Target, 6,7-dimethyl-8-ribityllumazine synthase from Chlamydia trachomatis serovar A: MKPLKGCPVAKDVRVAIVGSCFNSPIADRLVAGAQETFFDFGGDPSSLTIVRVPGAFEIPCAIKKLLSTSGQFHAVVACGVLIQGETSHYEHIADSVAAGVSRLSLDFCLPITFSVITAPNMEAAWERAGIKGPNLGASGMKTALEMASLFSLIGKE

Starting design, a 65-residue minibinder: SKELMKIIDKLEEFAHDLYDDFVKKRKEKKKNGGDDGYTEAEEKAFEFIQFLFQVSDILRIKLRQ

Structure prediction before any mutation:
Amino acid sequence: MKPLKGCPVAKDVRVAIVGSCFNSPIADRLVAGAQETFFDFGGDPSSLTIVRVPGAFEIPCAIKKLLSTSGQFHAVVACGVLIQGETSHYEHIADSVAAGVSRLSLDFCLPITFSVITAPNMEAAWERAGIKGPNLGASGMKTALEMASLFSLIGKE
Amino acid sequence: SKELMKIIDKLEEFAHDLYDDFVKKRKEKKKNGGDDGYTEAEEKAFEFIQFLFQVSDILRIKLRQ
Repeated sequence: MKPLKGCPVAKDVRVAIVGSCFNSPIADRLVAGAQETFFDFGGDPSSLTIVRVPGAFEIPCAIKKLLSTSGQFHAVVACGVLIQGETSHYEHIADSVAAGVSRLSLDFCLPITFSVITAPNMEAAWERAGIKGPNLGASGMKTALEMASLFSLIGKE
Repeated sequence: SKELMKIIDKLEEFAHDLYDDFVKKRKEKKKNGGDDGYTEAEEKAFEFIQFLFQVSDILRIKLRQ
């Protein structure tokens, strides 16, 4: 029996991107990277929902509201930016968001990928948004599509 | 819109060149004992670089919709 492995395919896949606005130039690039990746893998624009929240801390509750009321997503990509010195207690906020997103993924039995930059400075944050190396939002979307694909395979016996 | 994509690619290439130059200048400033903080001129330069990436992103998304 071959192992079950998902492929990054966006055809007939519904995804939500929940992106914070704080540090908006960098956060916007994460959202754009996720959008472009969705399209690159064959996604239909009408199957992509974009939700913008004030800061990274608001990401989990927005996801919960979205999944509780809209209901038919195959995956969610959480995008945000936390930079030391611009956000007091940024490591605490990052941990809280990661825990909330992880809990929601389990509770709703749905892939929710975590594309929240935590960086010591502005230059490091920009580089993780695709200037040098991968765009974390794009990577998060690719993973979300792979997981959505994997979920469609699990339980077909 | 093949021609438009080429223009967008050149815009992004230009933004990357400006970013590389920006980083290079800041590294040289730090080697000469300069402050790690941003001057007003550096803030404006970085804002312009950010703007170019934003325009590129917006245009690419619009072409896919």

The site had two largely helical parts. The target's Met122, Glu123, Trp126, Glu127 and the loop from Gly130 to Lys132 met the binder's first helix and the early part of its second. That second helix continued along the target's stretch from Pro25 to Asp40. All structures and binding effects here were computed, and none was measured.

The first design made the replacement Y19F in the binder's first helix, where Tyr19 had hydrogen-bonded to the target's Glu127 and packed against Glu127 and Ile131. Predicted binding was essentially unchanged. Phe19 lost the hydrogen bond but added packing with the target's Glu123 and Trp126, suggesting that the hydroxyl was dispensable. The starting design remained the baseline.

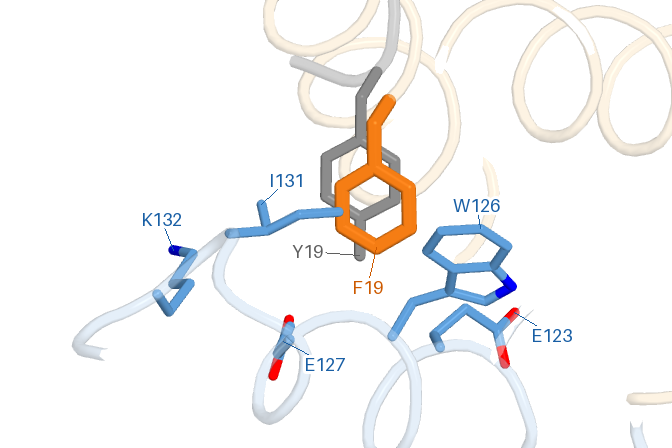
Y19F beside the target's Glu123, Trp126, Glu127, Ile131 and Lys132, with the old side chain gray, the new one orange and target residues blue. These views use one predicted model apiece and draw its polar contacts as dashes; a bond that most other predictions lack is treated as absent in the text.

F22H replaced a first-helix phenylalanine that only grazed the target's Glu123. It was predicted to impair binding severely. No reliable bound arrangement emerged, which so slight a contact did not explain. Phe22 may have supported the binder's own fold in a way the more polar histidine could not.

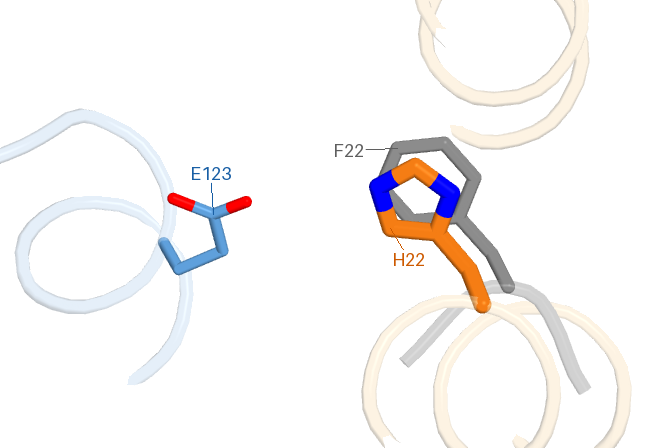
F22H near the target's Glu123.

Q50W and D57H came together in the second helix. Gln50 had rested against the target's Pro25 and Trp126, while Asp57 formed a salt bridge with Arg29 and touched Ala32. The pair came out far behind in the prediction, and its placement on the target was uncertain. A bulky indole might have crowded the interface, and histidine gave up the negative charge facing Arg29, but the two effects could not be separated.

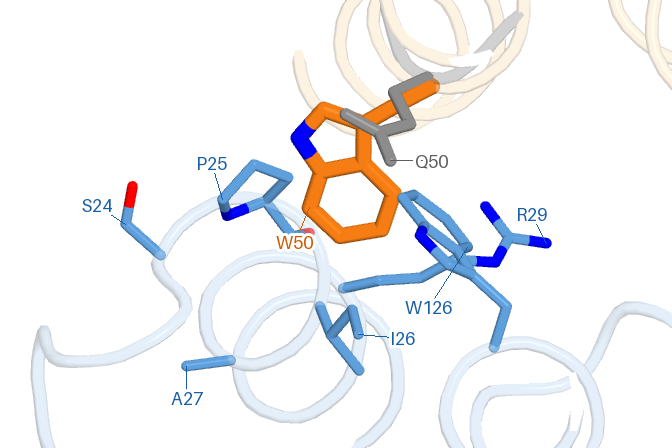
Q50W laid onto the earlier design's pose, among target residues including Pro25, Arg29 and Trp126.

Y19K exchanged the tyrosine lying against the target's Glu127 and Ile131 for a flexible cation. This was predicted to destabilize the complex greatly, leaving no dependable pose. Despite the nearby glutamates, the position apparently needed the broad nonpolar face shared by tyrosine and phenylalanine.

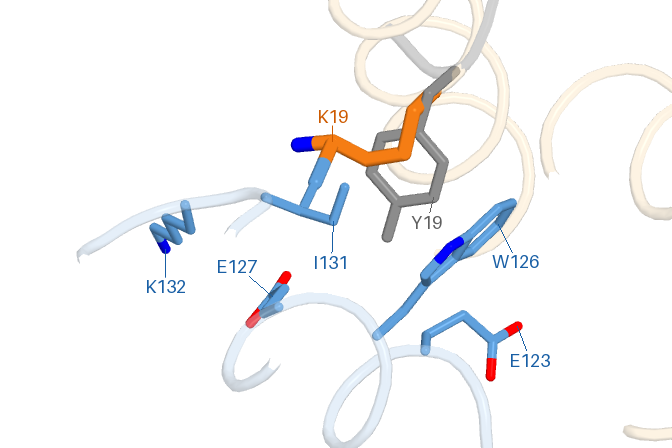
Y19K with the target's Glu123, Trp126, Glu127, Ile131 and Lys132.

The next design combined R60K and I61V in the second helix. Arg60 had packed against the target's Glu36, and Ile61 against Gln35, Glu36 and Phe39. The combination was computed to be highly unfavorable, with no well-defined complex. Both side chains became shorter, possibly loosening this end of the helix, though neither could be blamed individually.

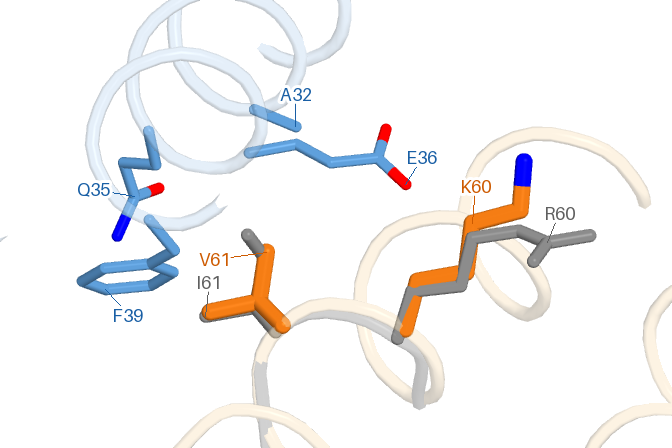
R60K and I61V facing the target's Ala32, Gln35, Glu36 and Phe39.

I61M changed only the isoleucine against the target's Gln35, Glu36 and Phe39. It was predicted to diminish binding sharply, and the binder could not be placed with confidence. Since methionine is also hydrophobic, isoleucine's compact, branched shape probably mattered.

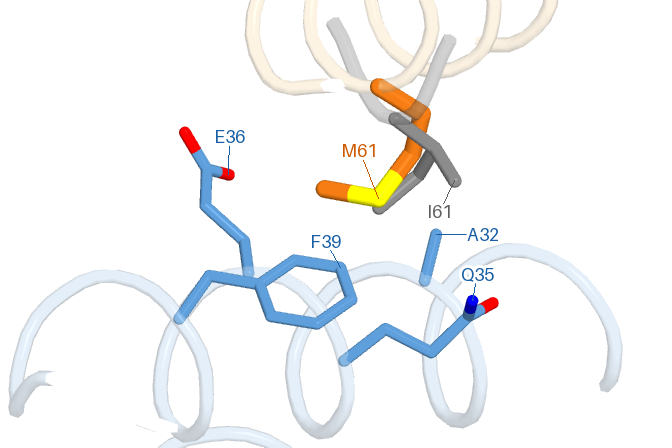
I61M opposite the target's Ala32, Gln35, Glu36 and Phe39.

F53L replaced the second-helix ring that lay against the target's Arg29, Trp126 and Ile131. This design came out ahead in the prediction. Leu53 kept Arg29 and Trp126 but lost Ile131, while the binder's Tyr19 gained packing with the target's Lys132. A smaller hydrophobic side chain may have let the surfaces settle together more easily. The F53L design became the baseline.

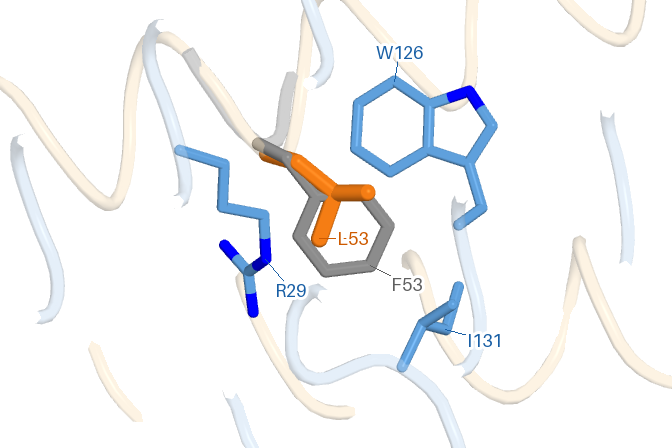
F53L among the target's Arg29, Trp126 and Ile131.

I61V was then paired with R64K, near the end of the second helix. In this baseline, Ile61 touched the target's Ala32, Gln35, Glu36 and Phe39, and Arg64 formed salt bridges with Glu36 and Asp40 while packing against Phe39 and Asp40. The pair was predicted to impair binding and was not kept. Val61 lost Glu36, and Lys64 retained the salt bridges but left Phe39. Thinner packing was a plausible cause, at either position or both.

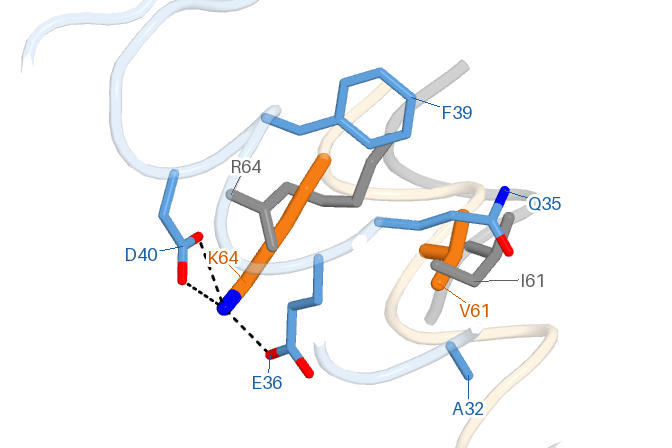
I61V and R64K along the target's Ala32, Gln35, Glu36, Phe39 and Asp40.

H16K and Y19F changed the first helix together. His16 had hydrogen-bonded to the backbone of the target's Gly130 and leaned on Ile131. Tyr19 had hydrogen-bonded to Glu127 and the Glu123 backbone, also touching Ile131 and Lys132. The design came out about level in the prediction, so the baseline stood. Lys16 preserved histidine's contacts but brought a positive charge near the target's Arg29. Phe19 gave up the hydrogen bonds and Lys132 while reaching Trp126. Gains and losses may have canceled.

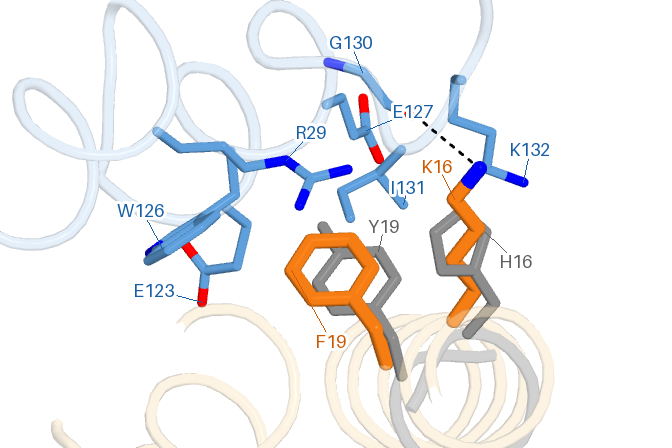
H16K and Y19F with the target's Arg29, Glu123, Trp126, Glu127 and the Gly130 to Lys132 loop.

Another design joined Y19F with R64K, replacing the tyrosine bonded to the target's Glu123 and Glu127 and the arginine that spanned Glu36, Phe39 and Asp40. Together they were predicted to boost binding. Phe19 packed against the target's Glu123, Trp126, Glu127 and Ile131, and Lys64 held the salt bridges to Glu36 and Asp40. The binder's Val23 also reached the target's Glu123, and its Gln50 gained a hydrogen bond to Trp126. Those additions had appeared in the preceding design without a net benefit, so they were not a full explanation. Neither replacement had been tried alone on this baseline, and both were carried into the new one.

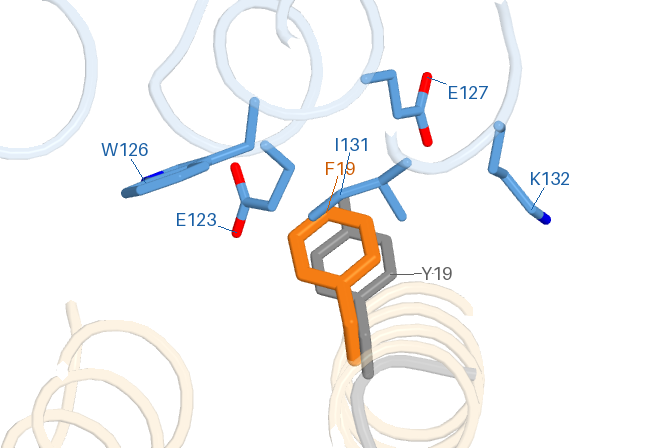
Y19F against the target's Glu123, Trp126, Glu127, Ile131 and Lys132.

K25M replaced a first-helix lysine that had no persistent contact with the target. It was computed to be unfavorable. Met25 made no lasting contact either, although the binder's Lys27 now lay near the target's Lys132. That repulsion might have contributed, but the contacts offered no direct explanation.

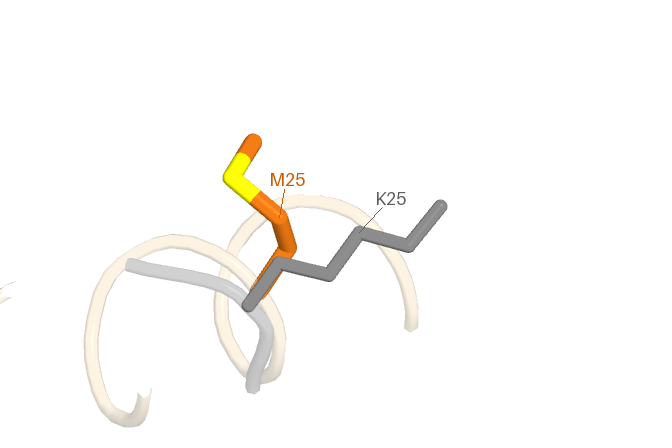
K25M, with no target residue close enough to be drawn.

H16K was next combined with I61V. His16 had engaged the target's Gly130 backbone and Ile131, and Ile61 now rested on Ala32 and Gln35. The pair was computed to be roughly neutral and was not retained. Lys16 again kept the loop contacts while approaching the target's Arg29. Val61 touched Ala32, Gln35 and Glu36, and the binder's Asp57 added packing with Arg29. Opposing effects could have been hidden in the total.

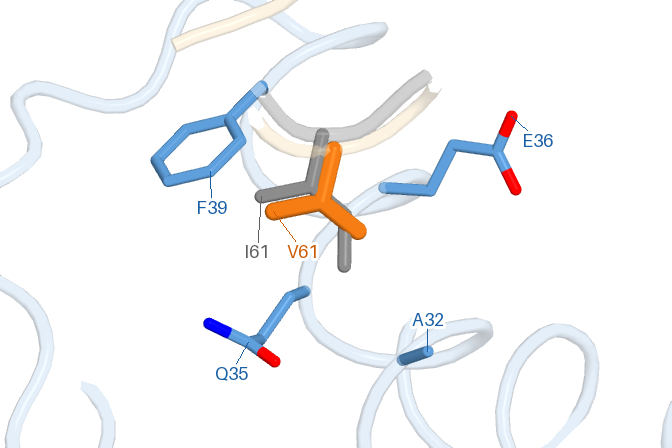
I61V beside the target's Ala32, Gln35, Glu36 and Phe39.

F19E and L53Y altered the residues that both packed against the target's Trp126 and Ile131, with Phe19 also covering Glu123 and Glu127. The design was predicted to destabilize the complex drastically, and no credible pose was found. Glu19 would have put a negative charge beside the target's glutamates, and Tyr53 would have been larger and more polar than leucine. Either could have been responsible.

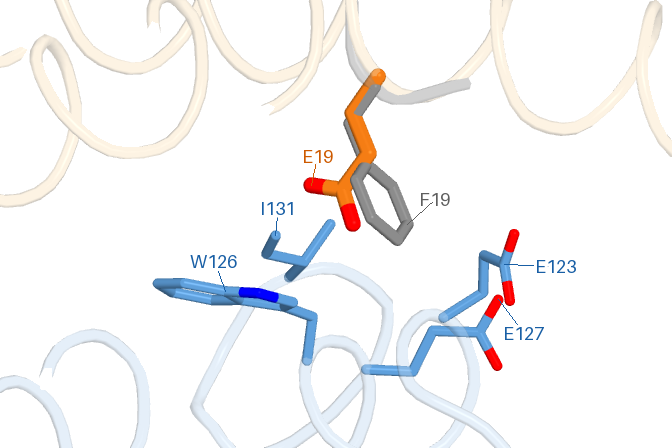
F19E laid onto the earlier design's pose, near the target's Glu123, Trp126, Glu127 and Ile131.

D17K reversed the charge of a first-helix residue with no regular target contact. It came out far behind in the prediction, without a trustworthy bound structure. Interface contacts did not account for this, though an altered charge balance within the binder might have.

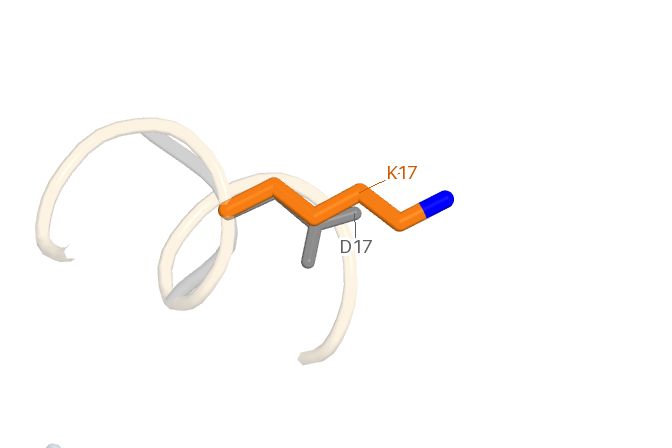
D17K, too far from the target for any of its residues to be drawn.

I61V was also tried alone, shortening the side chain against the target's Ala32 and Gln35. It was predicted to diminish binding. Val61 kept the same partners, so with one methyl group fewer it probably filled the space less well. This hinted that Lys16 had offset a cost in their earlier pairing, although H16K was never tested by itself.

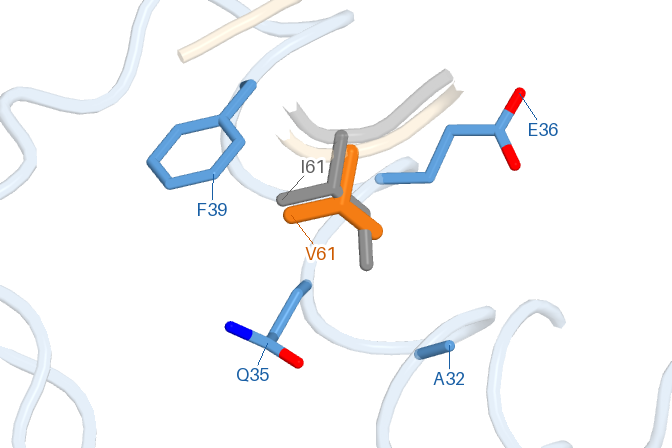
I61V with the target's Ala32, Gln35, Glu36 and Phe39.

L53F restored the original ring where Leu53 now packed against the target's Trp126 and Ile131. The reversal came out behind in the prediction. Phe53 added contact with the target's Arg29, but the binder's Asp20 lost a salt bridge to Lys132. As the earlier F53L comparison had suggested, the larger side chain seemed to fit less well despite touching more of the target.

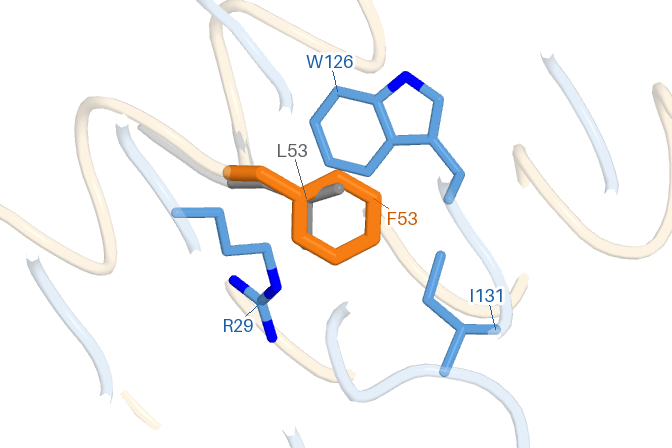
L53F among the target's Arg29, Trp126 and Ile131.

The best design carried Y19F, F53L and R64K. It came out far ahead of the starting design in the prediction, with a confidently modelled interface.

Final design: SKELMKIIDKLEEFAHDLFDDFVKKRKEKKKNGGDDGYTEAEEKAFEFIQFLLQVSDILRIKLKQ

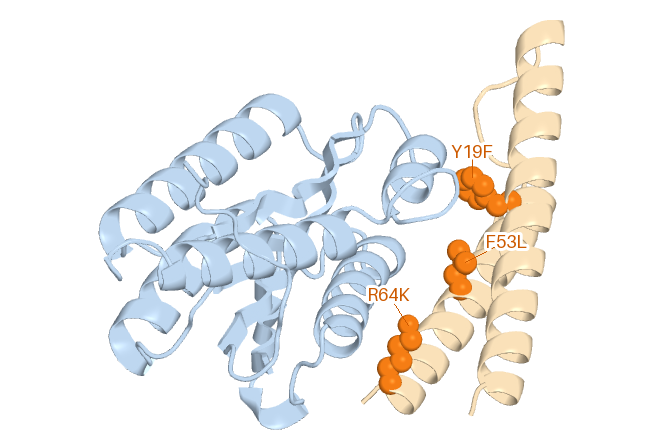
The whole final complex, with the target pale blue, the binder pale orange and the side chains that differ from the start as orange spheres.

For this target, the predictions favored hydrophobic packing around its Trp126 and Ile131, with an aromatic ring at binder position 19 and leucine rather than phenylalanine at 53. The binder's Phe46 and Gln50 also lined Trp126, and His16 met the adjacent loop. Against the target's Ala32 and Gln35, binder position 61 did best with isoleucine.

Complementary charges surrounded this packing in the favored model. The binder's Glu12 and Asp57 paired with the target's Arg29, Asp20 with Lys132, Arg26 with Glu123, Arg60 with Glu36, and Lys64 with Glu36 and Asp40, although these pairs were not tested individually. The predictions argued against a charge at binder position 19, against valine or methionine at 61, and against the combinations Q50W with D57H and F19E with L53Y. They also favored keeping the binder's Asp17, Phe22 and Lys25, whose replacement was computed to be costly even though they made little or no contact with the target.